# Shaping a nanobody against a DUF1573 protein

The starting design was a nanobody (VHH) with no reliably predicted position on its target, a DUF1573 domain-containing protein from Bacteroidales. All structures here were computed, and each change in binding reflects how a prediction model rated the interface, with nothing measured.

Target sequence: MRIIKVIFGFSILLTFSCGSKSTTTAEQVLDSTRFAELTYIDDFFDAGTVHSGEQVKHSFRFRNTGNAPLVVKDIIPSCGCTKVEVSKKILKPNEEAYIDVIFDSKGWYGSQYKAVTLRTNGVIREKSVTLKVNVIP

Starting nanobody: QGQLVESGGGLVQPGGSLRLSCADAGDNLGNYIMAWYRQAPGKERELVARISRLGITLYADFVKGRFTISRDNAKSTLYLQMNSLKPEDTAMYYCARENVDTLDEDYWGQGTRVTVSA

Modelled complex:
Amino acid sequence: MRIIKVIFGFSILLTFSCGSKSTTTAEQVLDSTRFAELTYIDDFFDAGTVHSGEQVKHSFRFRNTGNAPLVVKDIIPSCGCTKVEVSKKILKPNEEAYIDVIFDSKGWYGSQYKAVTLRTNGVIREKSVTLKVNVIP
Amino acid sequence: QGQLVESGGGLVQPGGSLRLSCADAGDNLGNYIMAWYRQAPGKERELVARISRLGITLYADFVKGRFTISRDNAKSTLYLQMNSLKPEDTAMYYCARENVDTLDEDYWGQGTRVTVSA
């Protein structure tokens, strides 16, 4: 994969050398000092009360708090009633991204907890966020 | 893949309104996560508003309900409706398309200037 850079430096030539001539998409070598780490900025959202049939929307924020690229391999909603999307599948260290979630409450009633799990190359391979909503007629 | 083109900037008095547009004749913007950023002189570029492919919007705190991001999929056009403009909103405004699958930088337009002054 080629890294494309547009550097707005002024001054120039700051050389874009983005020093990222590091190993390209090569799998992280077995180096215990390099790791990706998924950290959620928020992992729980209570949407309050809605009427059945309303859509409930939320964006959960997460960050790569490791020192190697974080790769999102899968996005796993707890049910088909939940549509999900991530804003980035590959994050540089310290980069943030979002999980966008829509829960369709049609046909659901009562207190609902809908989880979304990211499967990644982080030290902990699967980590989840939860959307809570109470659905009334 | 075309080039993002912003329009709708200009000079406006405090309290006024502007509607920014962003289009790309060679691409359907509805397939992307899109955002508006701004950069005032001497400051870092900052997010203004974001819209996901699912239609979920997200706004910077300084917006405080004054701006609305939207898109028209039929016209493949992204909008930023800006109301109650203040002098501190003066900046270059950029449309951006987020890169989801790579480490490459987001794709940016050339920007449109907004100036808010009495």

Residues are numbered sequentially along each chain, without an antibody numbering scheme. Every swap was made in the binder.

## The CDR2 and CDR3 loops

I56L, in CDR2, left predicted affinity about unchanged and was not kept. The model did place this variant, with the leucine against target K57, H58, D100 and I102, but rearranging the side chain's carbons brought no clear advantage.

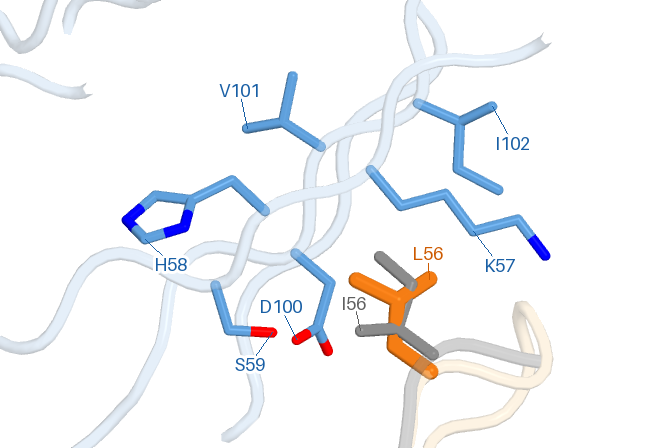
Binder swap I56L near target K57, H58, D100 and I102, with the old side chain in gray, the new one in orange and target residues in blue. Throughout, dashed lines are the polar contacts of just the one model drawn; the discussion ignores those that don't recur across predictions.

D104W, in CDR3, also made no real difference to predicted binding. With a large aromatic ring in place of a small acid, the nanobody still had no dependable placement, and the starting design stayed.

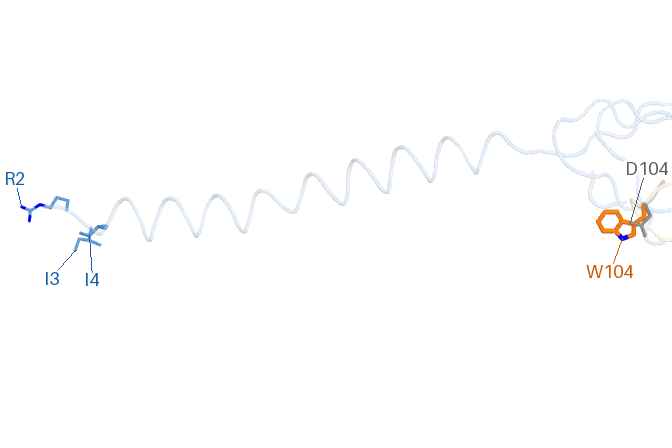
Binder swap D104W, with target R2, I3 and I4.

I56V gave a predicted gain and became the best design so far. The nanobody now had a defined position, with the valine against target K57, H58, D100 and I102. Leucine had reached the same residues, so valine's advantage may lie in its smaller size, which could let CDR2 sit more comfortably on these strands.

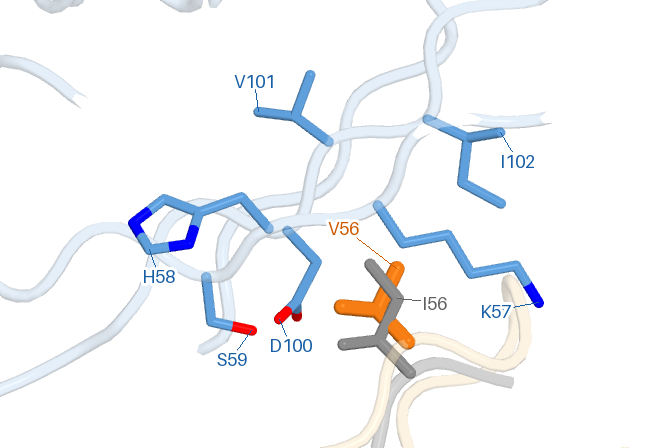
Binder swap I56V beside target K57, H58, D100 and I102.

Adding L58P in CDR2 and E105D in CDR3 raised predicted affinity, and both were carried forward. Binder L58 had leaned on target Y98, whereas the proline rested against target S59. Binder E105 had lacked a consistent partner, but the shorter aspartate formed a salt bridge with target K92. Either a stiffer backbone or the new charge pair could account for the gain.

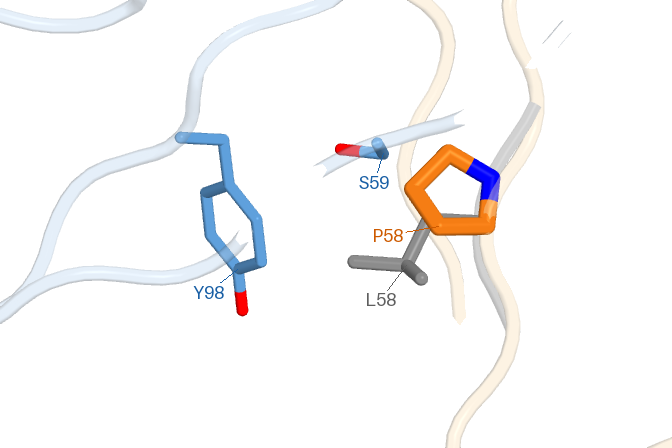
Binder swap L58P, with target S59 and Y98.

## Around the target's acidic strand residues

The CDR2 pair R50Y and R53E caused a large predicted loss and was dropped. Binder R50 had formed a salt bridge with target D100, hydrogen-bonded to target S59 and lain against target Y98. Binder R53 had held target E85 through a salt bridge and a backbone hydrogen bond. After the swaps, the model could no longer place the nanobody with confidence. Tyrosine cannot replace a positive charge, and glutamate might repel target E85, but their effects were not separated.

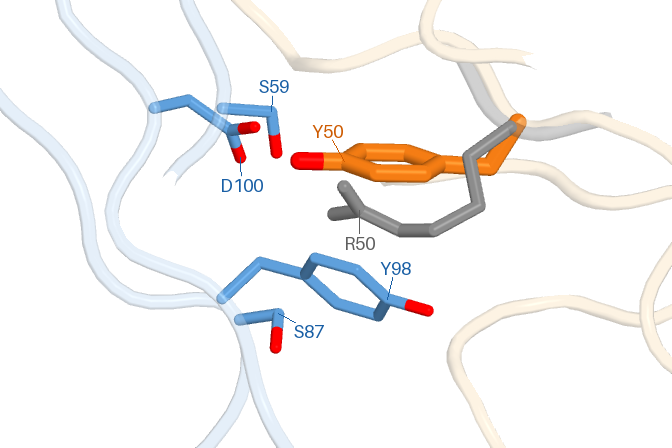
Binder swap R50Y, with the variant laid onto the earlier design's pose near target S59, Y98 and D100.

L54I in CDR2 together with L103I in CDR3 was predicted to be advantageous, and both joined the best design so far. Binder I54 kept the leucine's contacts with target K83, V84, E85 and I102 and also reached target D100, while binder G55 gained a backbone hydrogen bond to target K57. Binder I103 stayed against target P69, I90 and K92, though it lost contact with L91 and a backbone hydrogen bond to K92. Isoleucine branches closer to the backbone, which may have improved the fit at either site.

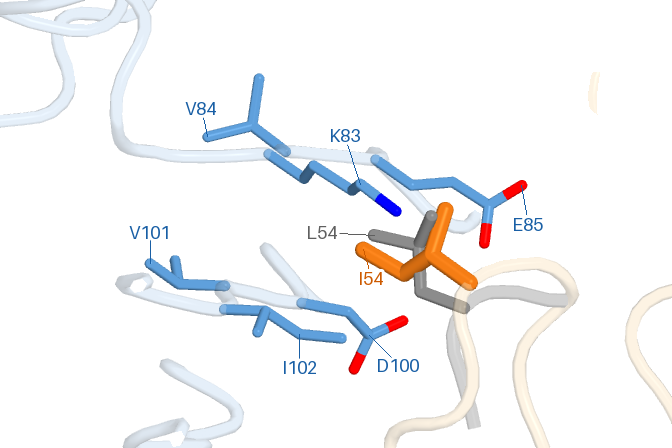
Binder swap L54I among target K83, V84, E85, D100 and I102.

D104E was predicted to be tolerated, without benefit, and was not adopted. The aspartate had only grazed target K88, and the longer glutamate found no lasting partner, suggesting that this side chain contributed little.

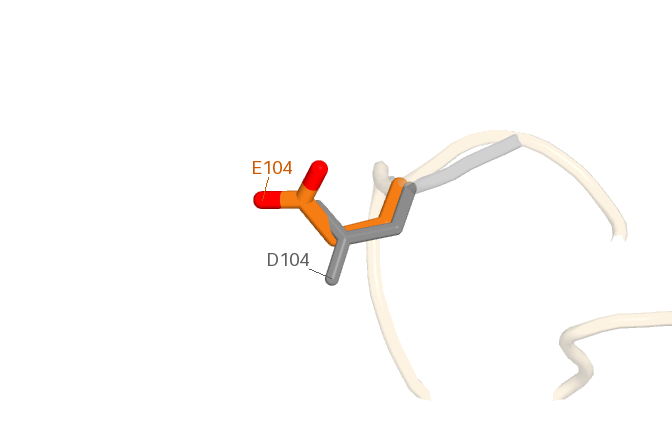
Binder swap D104E, with no target residue near enough to be drawn.

With I33H in CDR1 and R53H in CDR2, predicted affinity fell sharply, and neither was kept. Binder H33 retained the isoleucine's contacts with target E85 and S87 and added a hydrogen bond to the backbone of target V86. Binder H53 hydrogen-bonded to target E85 in place of the earlier salt bridge and backbone bond, and binder V56 touched target H58. These contacts do not readily explain so large a loss, though the rigid rings may have fitted poorly around target E85.

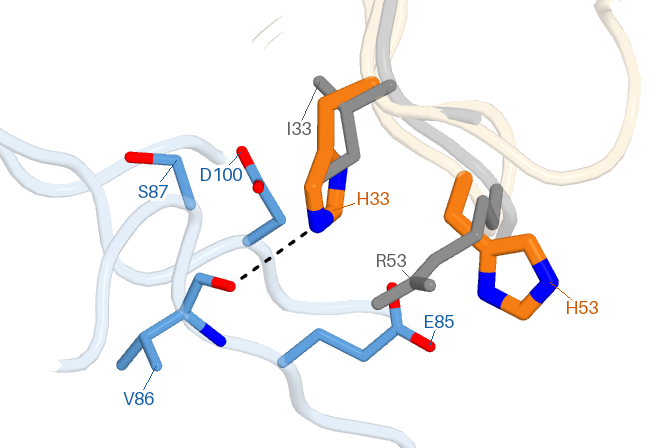
Binder swaps I33H and R53H, with target E85, V86, S87 and D100.

A variant combining R53H with V56I was expected to be a much weaker binder and was set aside. This time the backbone hydrogen bond to target E85 survived, while the salt bridge again became a hydrogen bond. Binder I56 added target K57 and V101 to the valine's contacts with D100 and I102, and binder L47 reached target Y98. Broader contact therefore did not mean a better prediction. Histidine at position 53 is a suspect, but this variant also undid the helpful I56V swap.

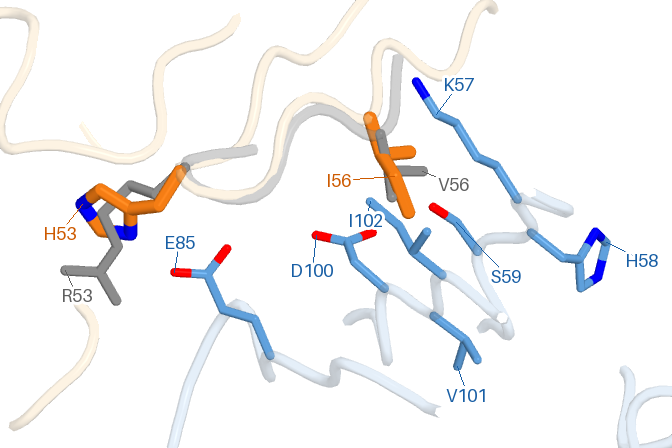
Binder swaps V56I and R53H near target K57, E85, D100, V101 and I102.

R50K with I54Y was predicted to be severely damaging and was discarded. The nanobody no longer settled into a reliable position. Lysine keeps the charge but lacks the flat guanidinium group that may have let arginine engage target S59, Y98 and D100 together. Tyrosine may also have been too bulky for the site between target K83 and I102. Either swap could have been responsible.

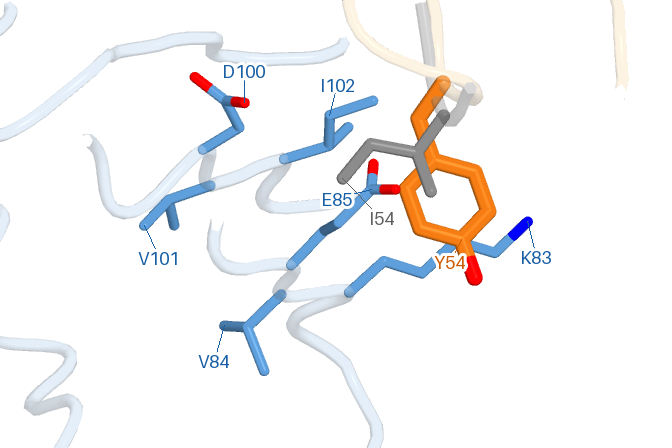
Binder swap I54Y, with target K83, V84, E85, D100 and I102.

## CDR3 and the target's lysine-rich loop

V100T left predicted affinity essentially level, so valine stayed. The threonine preserved the main-chain hydrogen bond with target K89 and the contact with target S87. It gave up packing against K89 but hydrogen-bonded to the backbone of S87, plausibly an even trade between side chains of similar shape.

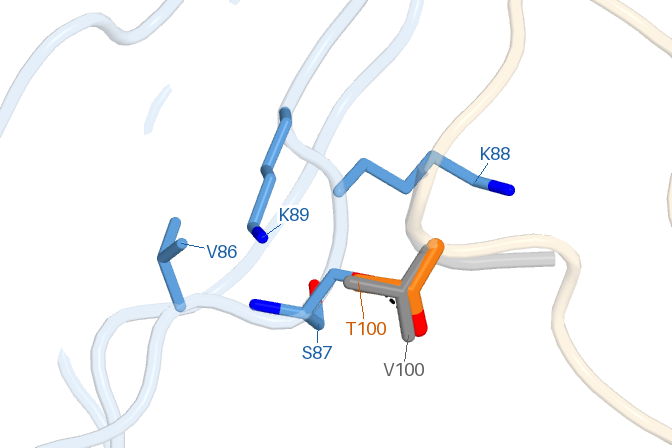
Binder swap V100T alongside target V86, S87, K88 and K89.

N99Y and I103Q together produced a predicted loss and were not retained. Binder position 99 kept its backbone hydrogen bond to target K88. Binder Q103 still met target I90 and K92 but no longer touched P69. A polar amide may suit that largely nonpolar patch less well than isoleucine, although a cost from the tyrosine cannot be excluded.

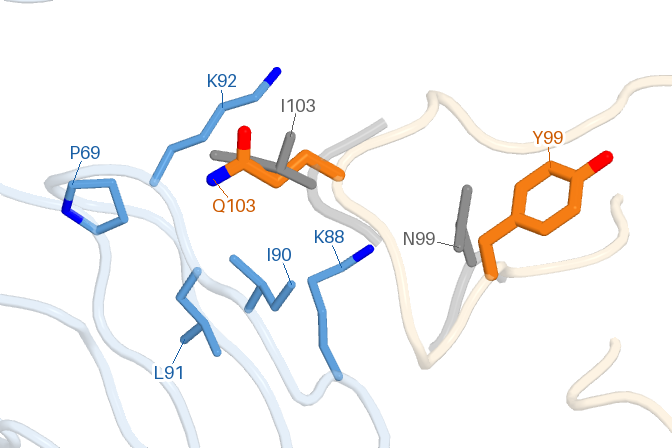
Binder swaps I103Q and N99Y, with target P69, K88, I90 and K92.

Predicted affinity rose with E98L, which entered the best design so far. Both glutamate and leucine merely brushed target S87, and the contact changes lay elsewhere. Binder T102 and D104 gained backbone hydrogen bonds to target K88, while binder D106 lost its salt bridge to that lysine. The swap probably acted indirectly, perhaps by letting the acid-rich CDR3 settle differently once a charge was removed.

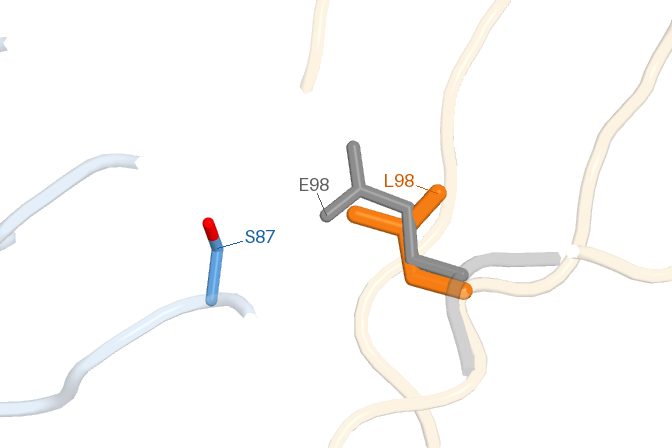
Binder swap E98L next to target S87.

The V100Y variant was expected to be a weaker binder, and valine was retained. The tyrosine kept the main-chain bond with target K89 and spread across target V86 to K89. However, binder D101 lost its salt bridge with target K89, and binder T102 and D104 lost their backbone bonds to target K88, which paired with binder D106 again. The large ring seems to have undone the arrangement that came with E98L.

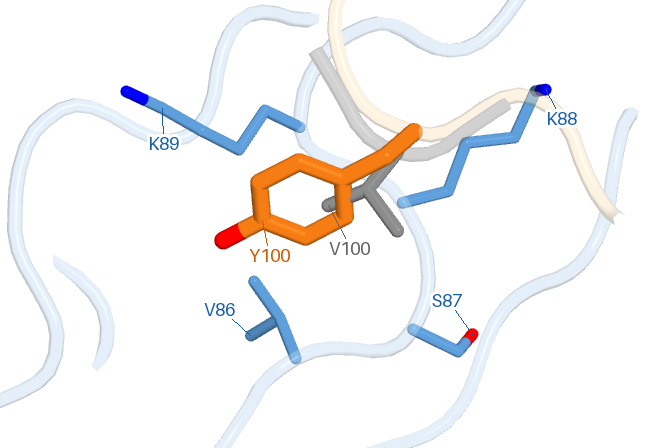
Binder swap V100Y, with target V86, S87, K88 and K89.

## CDR2 on the target's strands

V56R brought a steep fall in predicted affinity and was rejected. The valine had nestled against target D100 and I102, but with arginine the model found no convincing placement. Although target D100 offered an opposite charge, a long side chain probably lacked room here, consistent with valine also outperforming leucine and isoleucine.

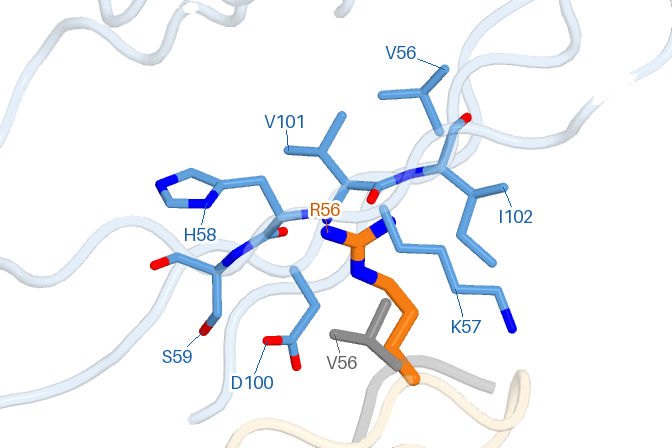
Binder swap V56R, with the variant laid onto the earlier design's pose near target K57, H58, D100 and I102.

R53T was predicted to be tolerated, with no gain, so arginine remained. Threonine kept the backbone hydrogen bond and close contact with target E85, and replaced the salt bridge with a hydrogen bond. The positive charge thus appeared dispensable, which suggests that the R53H variants suffered from histidine's shape or from their accompanying swaps.

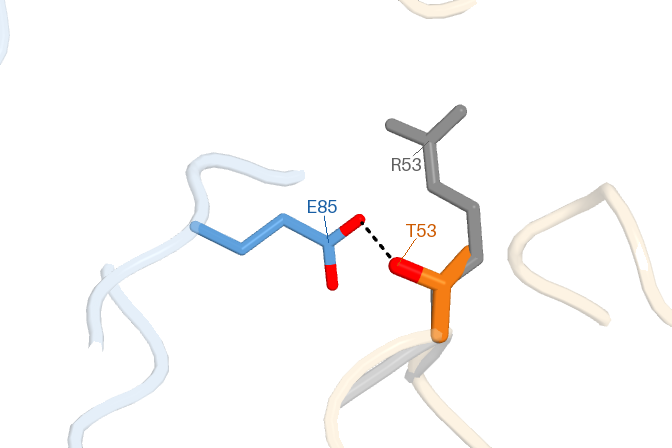
Binder swap R53T beside target E85.

## The whole interface

The best design overall was the E98L variant, which also carried L54I, I56V, L58P, L103I and E105D. It had a confidently modelled interface and was predicted to bind far better than the starting design.

Final nanobody: QGQLVESGGGLVQPGGSLRLSCADAGDNLGNYIMAWYRQAPGKERELVARISRIGVTPYADFVKGRFTISRDNAKSTLYLQMNSLKPEDTAMYYCARLNVDTIDDDYWGQGTRVTVSA

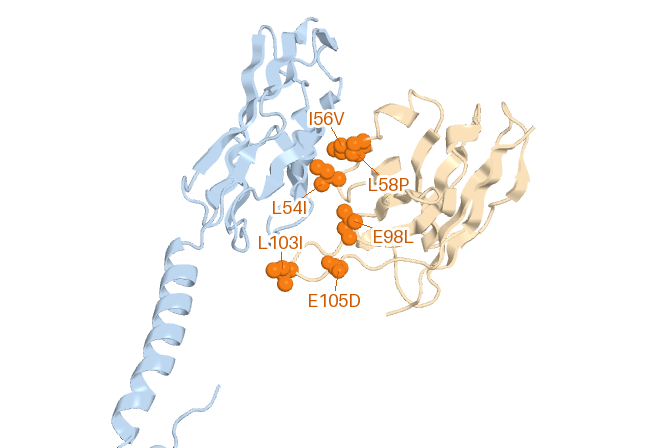
The final complex, with the target in pale blue, the binder in pale orange and side chains that differ from the start as orange spheres.

On the target's strands, the predictions favor compact nonpolar side chains in CDR2. The clearest case is valine at binder position 56, against target D100 and I102. Binder I54 and P58 extend this surface, although each arrived with a second swap. Binder R50 supplies a partner for target S59, Y98 and D100, and both variants that replaced it fared badly, each with another swap present. Position 53 accepts arginine or threonine, both of which bond to target E85, with binder I33 lying alongside.

Along the target's lysine-rich loop, the predictions favor a CDR3 that makes backbone hydrogen bonds to target K88 and K89, with binder D101 and D105 pairing with target K89 and K92. That arrangement goes with leucine at binder position 98, a small branched residue at 100 and isoleucine at 103, facing target P69 and I90.

The predictions argue against bulky side chains at binder positions 56 and 100. Less certainly, because these swaps came in pairs, they also disfavor rings at 33, 53, 54 and 99, an acid at 53 and glutamine at 103. Against this target, they tend to reward side chains that fit closely and preserve the backbone hydrogen bonds over larger ones that touch more residues.